Engineer: An arginine sits on a target strand, between a valine and a threonine. What protein is this, and how does the binder meet it?

Analyst: It is the ribosome-associated translation inhibitor RaiA from Catellatospora, and the binder is a nanobody. Every structure and binding outcome here is a computational estimate, with nothing measured.

Engineer: The target sequence is MTSPVLADHPVQVRTYGRVPAELISYAARKVEVVLRHAPAPVLLVRIKLSHDRGAAPSEACVRVDVDVNGADVHVRAAAPTLIEAVDLMQRRLRARVQRVHRR

The starting nanobody, numbered sequentially rather than by an antibody scheme, is QVQLVESGGGPVEAGGSLRLSCAASGRTSSSINLAWFRQAPGKEREFLSVLSWSSGLTSIADSVKGRFTMSRDPAKITVYLQMNGLKPEDTAVYYCAAVRLPGGILVIDENGYSDWGQGTQVTVSS

Where do they touch?

Analyst: That arginine is the target's Arg14. The nanobody's CDR3 loop runs along its strand, with Gly104, Leu106 and Ile108 making backbone hydrogen bonds to target Val11 and Val13. Binder Leu101, Pro102, Ile105 and Val107 rest against a target helix, at Ala21, Ile24, Ser25 and Ala28. CDR2 reaches target Pro10 and Gln12.

Engineer: Would binding suffer with Leu57→Ile, Gly103→Ile and Asn111→Val in the nanobody?

Analyst: Yes, severely, by prediction. Originally Leu57 touches target Pro10, Gly103 grazes Leu6 and Asn111 meets Gly17. The candidate has no reliable pose, so I cannot single out a cause. The start remains the running best.

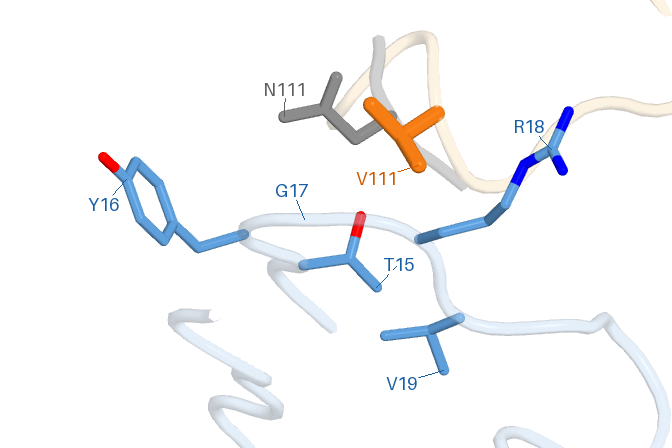
Asn111→Val near target Thr15, Tyr16 and Gly17, with the old side chain gray, the new one orange and target residues blue. The close-ups each come from a single predicted structure, whose polar contacts are dashed; some don't hold up in repeat predictions, and the text doesn't count them.

Engineer: Does Gly112→Leu bind more or less avidly than the running best?

Analyst: Far less avidly, the prediction says. Gly112's backbone hydrogen-bonds to target Thr15, and with leucine no dependable complex emerges. Glycine's small size or backbone freedom probably suits this spot.

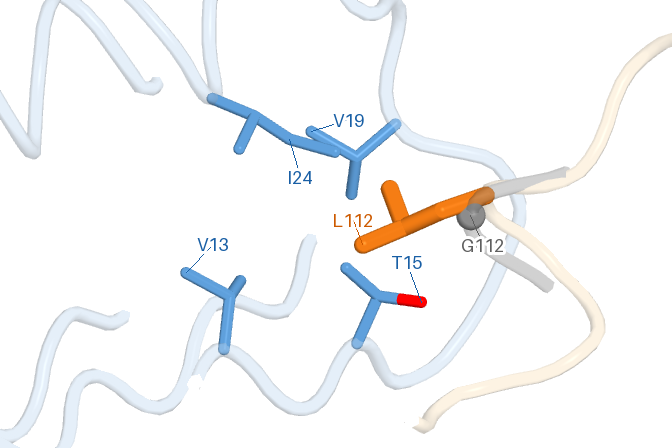
Gly112→Leu laid onto the earlier pose, near target Val13, Thr15, Val19 and Ile24.

Engineer: Do Pro102→Leu, Leu106→Met and Gly112→Trp compromise binding?

Analyst: Yes, predicted binding drops sharply. Met106 keeps the strand bonds, and Trp112 reaches target Thr15, Ala21 and Ile24. But position 102 leaves Ser25, and binder Leu101 loses its helix contacts. Tryptophan may be displacing Leu101, and new contacts elsewhere apparently don't compensate.

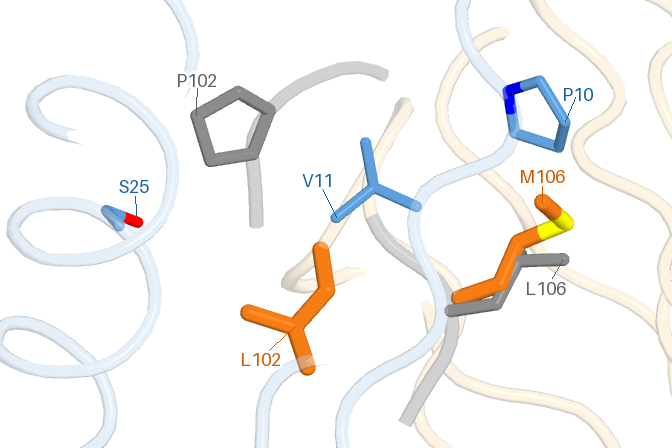
Leu106→Met and Pro102→Leu with target Pro10, Val11 and Ser25.

Engineer: Does binding improve with Pro102→Val, Leu106→Phe and Val107→Leu?

Analyst: No, it is expected to decline steeply. The original residues touch target Ser25, Pro10 and Ile24 respectively, while the candidate cannot be placed with confidence. Extra bulk might disturb the loop's fit.

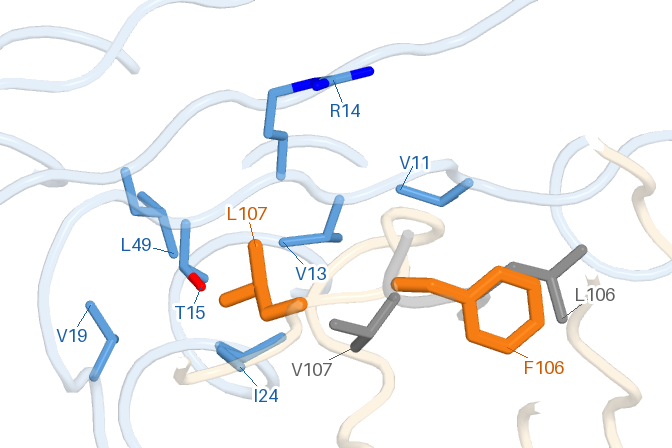
Leu106→Phe and Val107→Leu laid onto the earlier pose, near target Val11, Val13 and Ile24.

Engineer: What's the likely effect of Asn111→Phe?

Analyst: Likely no real change. Phenylalanine lies against target Gly17 just as asparagine does, so there seems to be room for a ring but no reward. Asn111 stays.

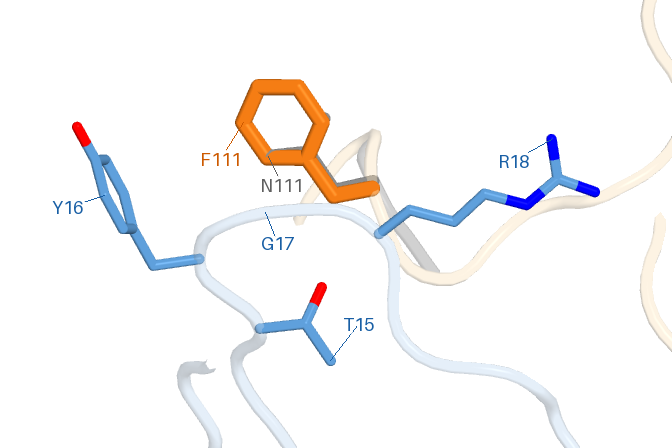
Asn111→Phe beside target Thr15, Tyr16, Gly17 and Arg18.

Engineer: Would Asn33→Ser, Val99→Gln and Arg100→Asn hurt binding?

Analyst: No, it should hold steady in the model. Position 33, in CDR1, stays off the target, Gln99 meets target Ala21 more fully, and position 100 still only brushes it. Binder Asp109 gains a hydrogen bond to Thr15, while Leu101 leaves Ser25. None of these mutations is kept.

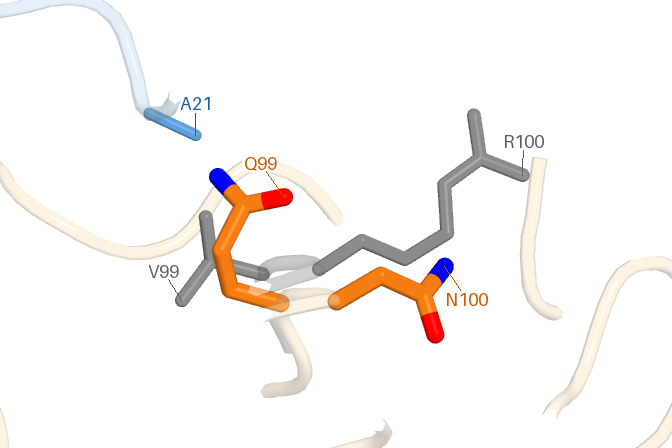
Val99→Gln and Arg100→Asn near target Ala21.

Engineer: Is Leu106→Ile more or less avid?

Analyst: About equally avid, as computed. Isoleucine preserves the backbone bonds and the contact with target Pro10, adding Gln12, while binder Leu101 slips off Ser25. Either aliphatic shape seems to serve, and leucine stays.

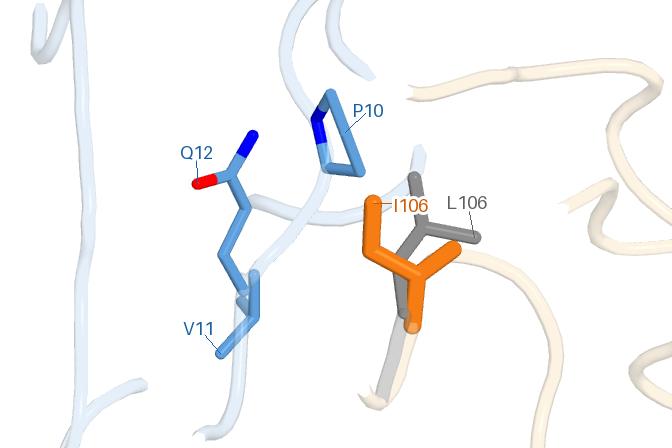
Leu106→Ile with target Pro10, Val11 and Gln12.

Engineer: Does Gly104→Ile compromise binding?

Analyst: Yes, predicted binding is weaker. The backbone bond to target Val11 survives and isoleucine adds packing there, so the contacts don't explain the loss. A branched, nonpolar group may be a poor neighbor for target Glu32.

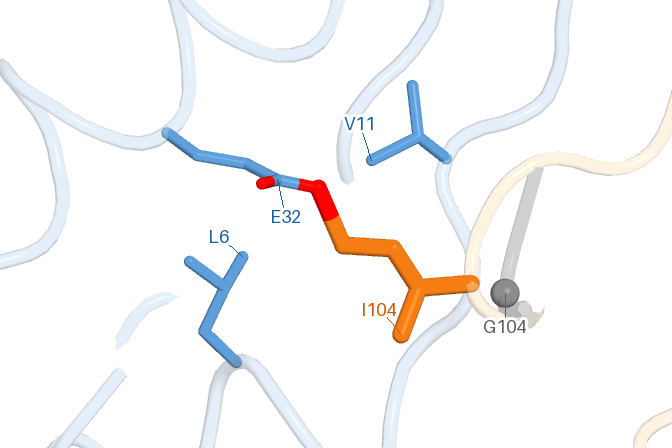
Gly104→Ile near target Leu6, Val11 and Glu32.

Engineer: Do Leu101→Arg, Leu106→Phe and Ser114→Asp improve on the running best?

Analyst: No, modelled binding declines. Arg101 only skims the helix that leucine packs against, Phe106 retains the old contacts, and Asp114 finds no partner. Binder Asn111 and Gly112 also let go of target Gly17 and Thr15. A charge on that largely nonpolar helix patch is a plausible cost, though it isn't isolated.

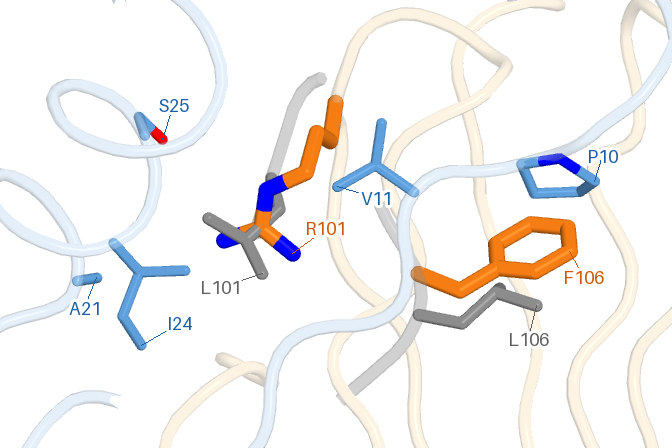
Leu106→Phe and Leu101→Arg with target Pro10, Val11, Ala21, Ile24 and Ser25.

Engineer: What should I expect from Thr58→Pro, Gly104→Pro and Ile108→Glu?

Analyst: Likely a large loss in binding. Pro58 stays off the target, Pro104 adds packing on target Leu6, Ala7 and Pro10, and Glu108 trades packing on Arg14 for a salt bridge. Meanwhile binder Ser59 and Gly112 lose their hydrogen bonds to Gln12 and Thr15. The prolines may distort their loops, or the charge pair may be a poor substitute for nonpolar contact.

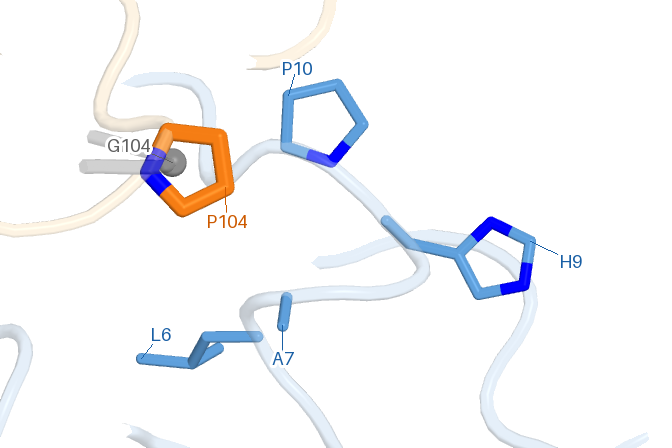
Gly104→Pro beside target Leu6, Ala7, His9 and Pro10.

Engineer: Would binding suffer with Ile108→Leu?

Analyst: No, it is predicted to improve. Leucine keeps the backbone bond to target Val13 and covers Gln12 as well as Arg14, although binder Ser59 loses its bond to Gln12. Those two long target side chains project from the same face of the strand, and leucine probably nestles against their carbon stems. This becomes the running best.

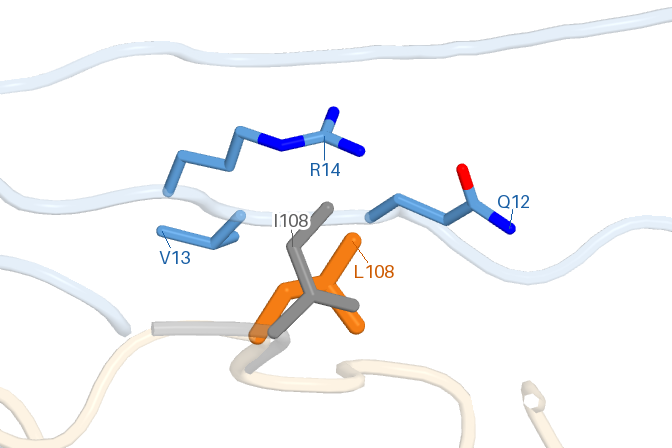
Ile108→Leu against target Gln12, Val13 and Arg14.

Engineer: With Val107→Leu, Leu108→Asn and Asn111→Ala, is binding more or less avid?

Analyst: Much less avid, by prediction, with no trustworthy pose. The mutations replace residues touching target Ile24, Gln12, Arg14 and Gly17. Losing leucine's nonpolar cover may matter, but Val107→Leu also appears in an earlier candidate that cannot be placed.

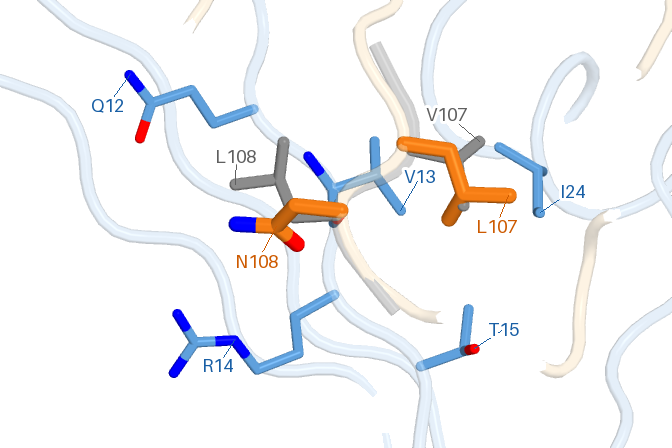
Leu108→Asn and Val107→Leu near target Gln12, Arg14 and Ile24.

Engineer: Do Ser31→Asn, Gly104→Asn and Ser114→Asp compromise binding?

Analyst: No, they are a computed improvement, and all three carry forward. Asn31, in CDR1, stays clear of the target, Asn104 keeps the backbone bond to target Val11, and the previously unengaged position 114 forms a salt bridge with Arg18. Credit is uncertain, especially as Asp114 has no partner in its earlier appearance.

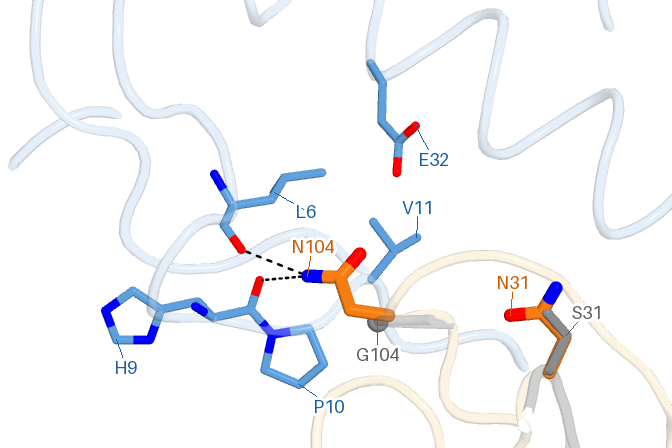
Gly104→Asn and Ser31→Asn, with target Pro10, Val11 and Glu32.

Engineer: Does Asp109→Asn improve binding?

Analyst: Yes, predicted binding improves, making this the running best. Asn109 still lies against target Arg14 and now hydrogen-bonds to Thr15's backbone. An amide can donate to a backbone carbonyl, which a charged aspartate cannot, and that may explain the gain. Binder Asn111 also shifts from packing on Gly17 to bonding with Thr15. The improvement comes despite losing the Asp114 salt bridge and Leu101's contact with Ser25.

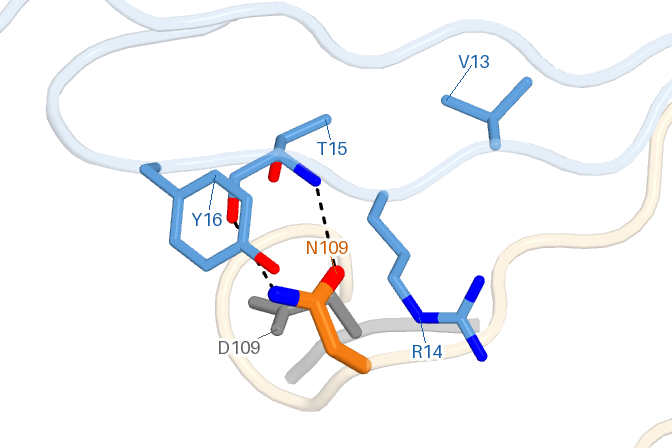
Asp109→Asn beside target Arg14, Thr15 and Tyr16.

Engineer: What's the likely effect of Thr28→Val?

Analyst: Likely no real change. This CDR1 position makes no lasting target contact with either side chain, and threonine stays.

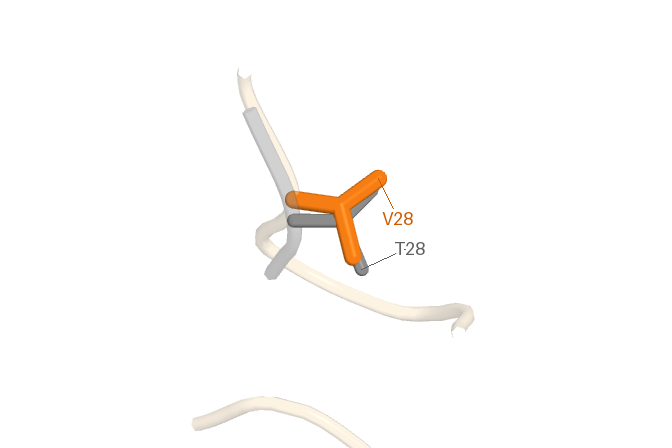
Thr28→Val, with no target residue close enough to draw.

Engineer: Would Arg100→Ala, Leu108→Gln and Gly112→Ala hurt binding?

Analyst: Yes, badly, in the prediction. Position 100 remains marginal. Gln108 keeps its backbone bond but no longer packs on target Gln12 or Arg14. Ala112 loses glycine's bond to Thr15, and binder Asn111 loosens from Thr15 and Tyr16. The losses at 108 and 112 could both contribute.

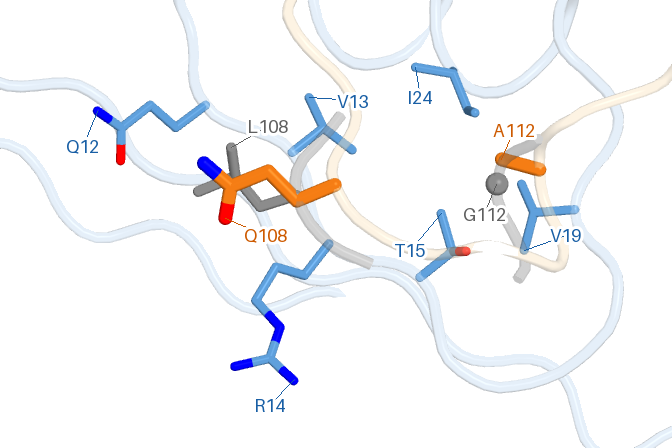
Leu108→Gln and Gly112→Ala near target Gln12, Arg14, Thr15 and Ile24.

Engineer: Does Leu57→Ser bind more or less avidly?

Analyst: About equally, as modelled. Serine still touches target Pro10, so this CDR2 contact seems not to need a large hydrophobic group. Leucine stays.

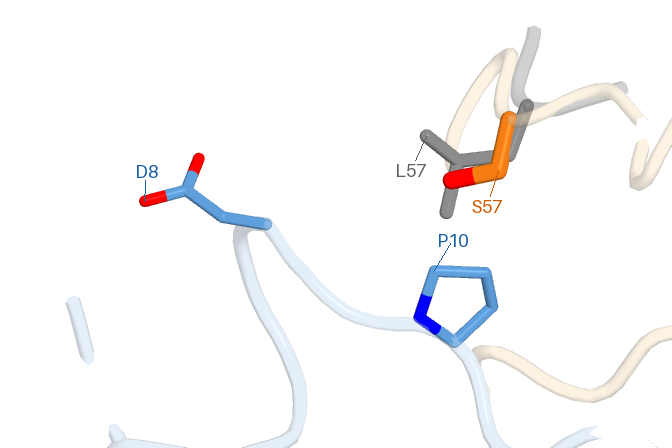
Leu57→Ser near target Asp8 and Pro10.

Engineer: Do Leu101→Trp, Pro102→His and Leu108→Trp compromise binding?

Analyst: Yes, predicted binding falls heavily, and no convincing complex forms. The leucines pack on the target's helix and strand, while Pro102 only grazes Ser25. Large rings may not fit there, though their effects cannot be separated.

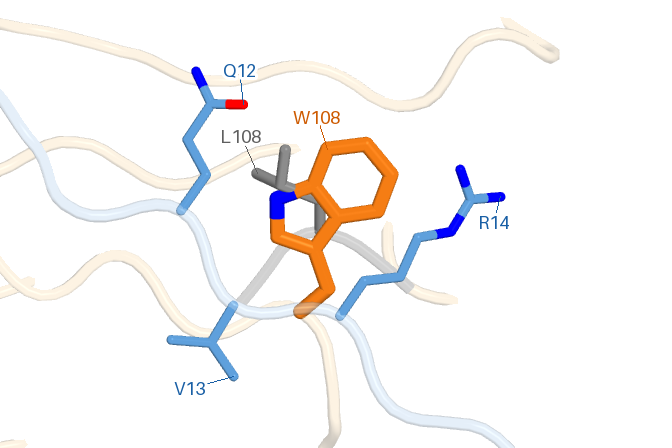
Leu108→Trp near target Gln12, Val13 and Arg14.

Engineer: Which design is best overall?

Analyst: The one carrying Ser31→Asn, Gly104→Asn, Ile108→Leu, Asp109→Asn and Ser114→Asp. Its predicted binding is far better than the start's, with a confidently modelled interface. Its sequence is QVQLVESGGGPVEAGGSLRLSCAASGRTSSNINLAWFRQAPGKEREFLSVLSWSSGLTSIADSVKGRFTMSRDPAKITVYLQMNGLKPEDTAVYYCAAVRLPGNILVLNENGYDDWGQGTQVTVSS

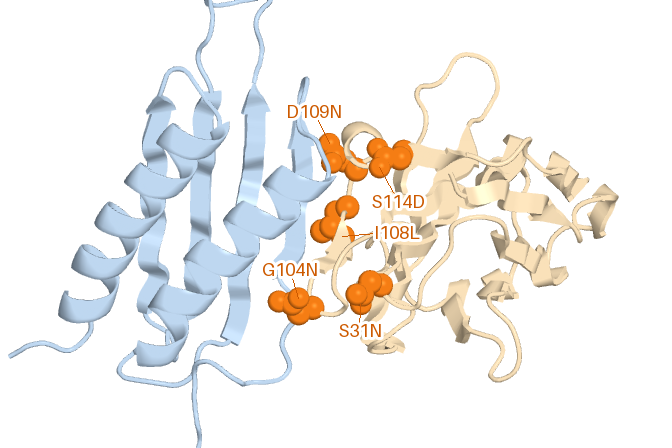
The final complex, with the target pale blue, the binder pale orange and side chains that differ from the start as orange spheres.

Engineer: So what does this target want from a binder?

Analyst: The predictions favor a CDR3 that pairs with the target's strand, bonding to Val11 and Val13 through the backbones of binder positions 104, 106 and 108. Leucine or isoleucine suits 106, over target Pro10, and leucine does best at 108, across Gln12 and Arg14. Binder Leu101 and Ile105 supply aliphatic packing on the helix around Ala21, Ile24 and Ala28.

Polar groups appear to suit the ends of the paired stretch. In the final model, binder Asn104 hydrogen-bonds to target Glu32, while Asn109, Asn111 and the backbone of Gly112 engage Thr15. Only at 109 is asparagine's benefit isolated.

The predictions argue against isoleucine at 104 and against replacing Gly112. Less certainly, since these mutations come in groups, they disfavor polar or very bulky residues at 101 and 108, leucine at 107, and replacing Pro102. A salt bridge or an extra contact does not by itself promise better predicted binding.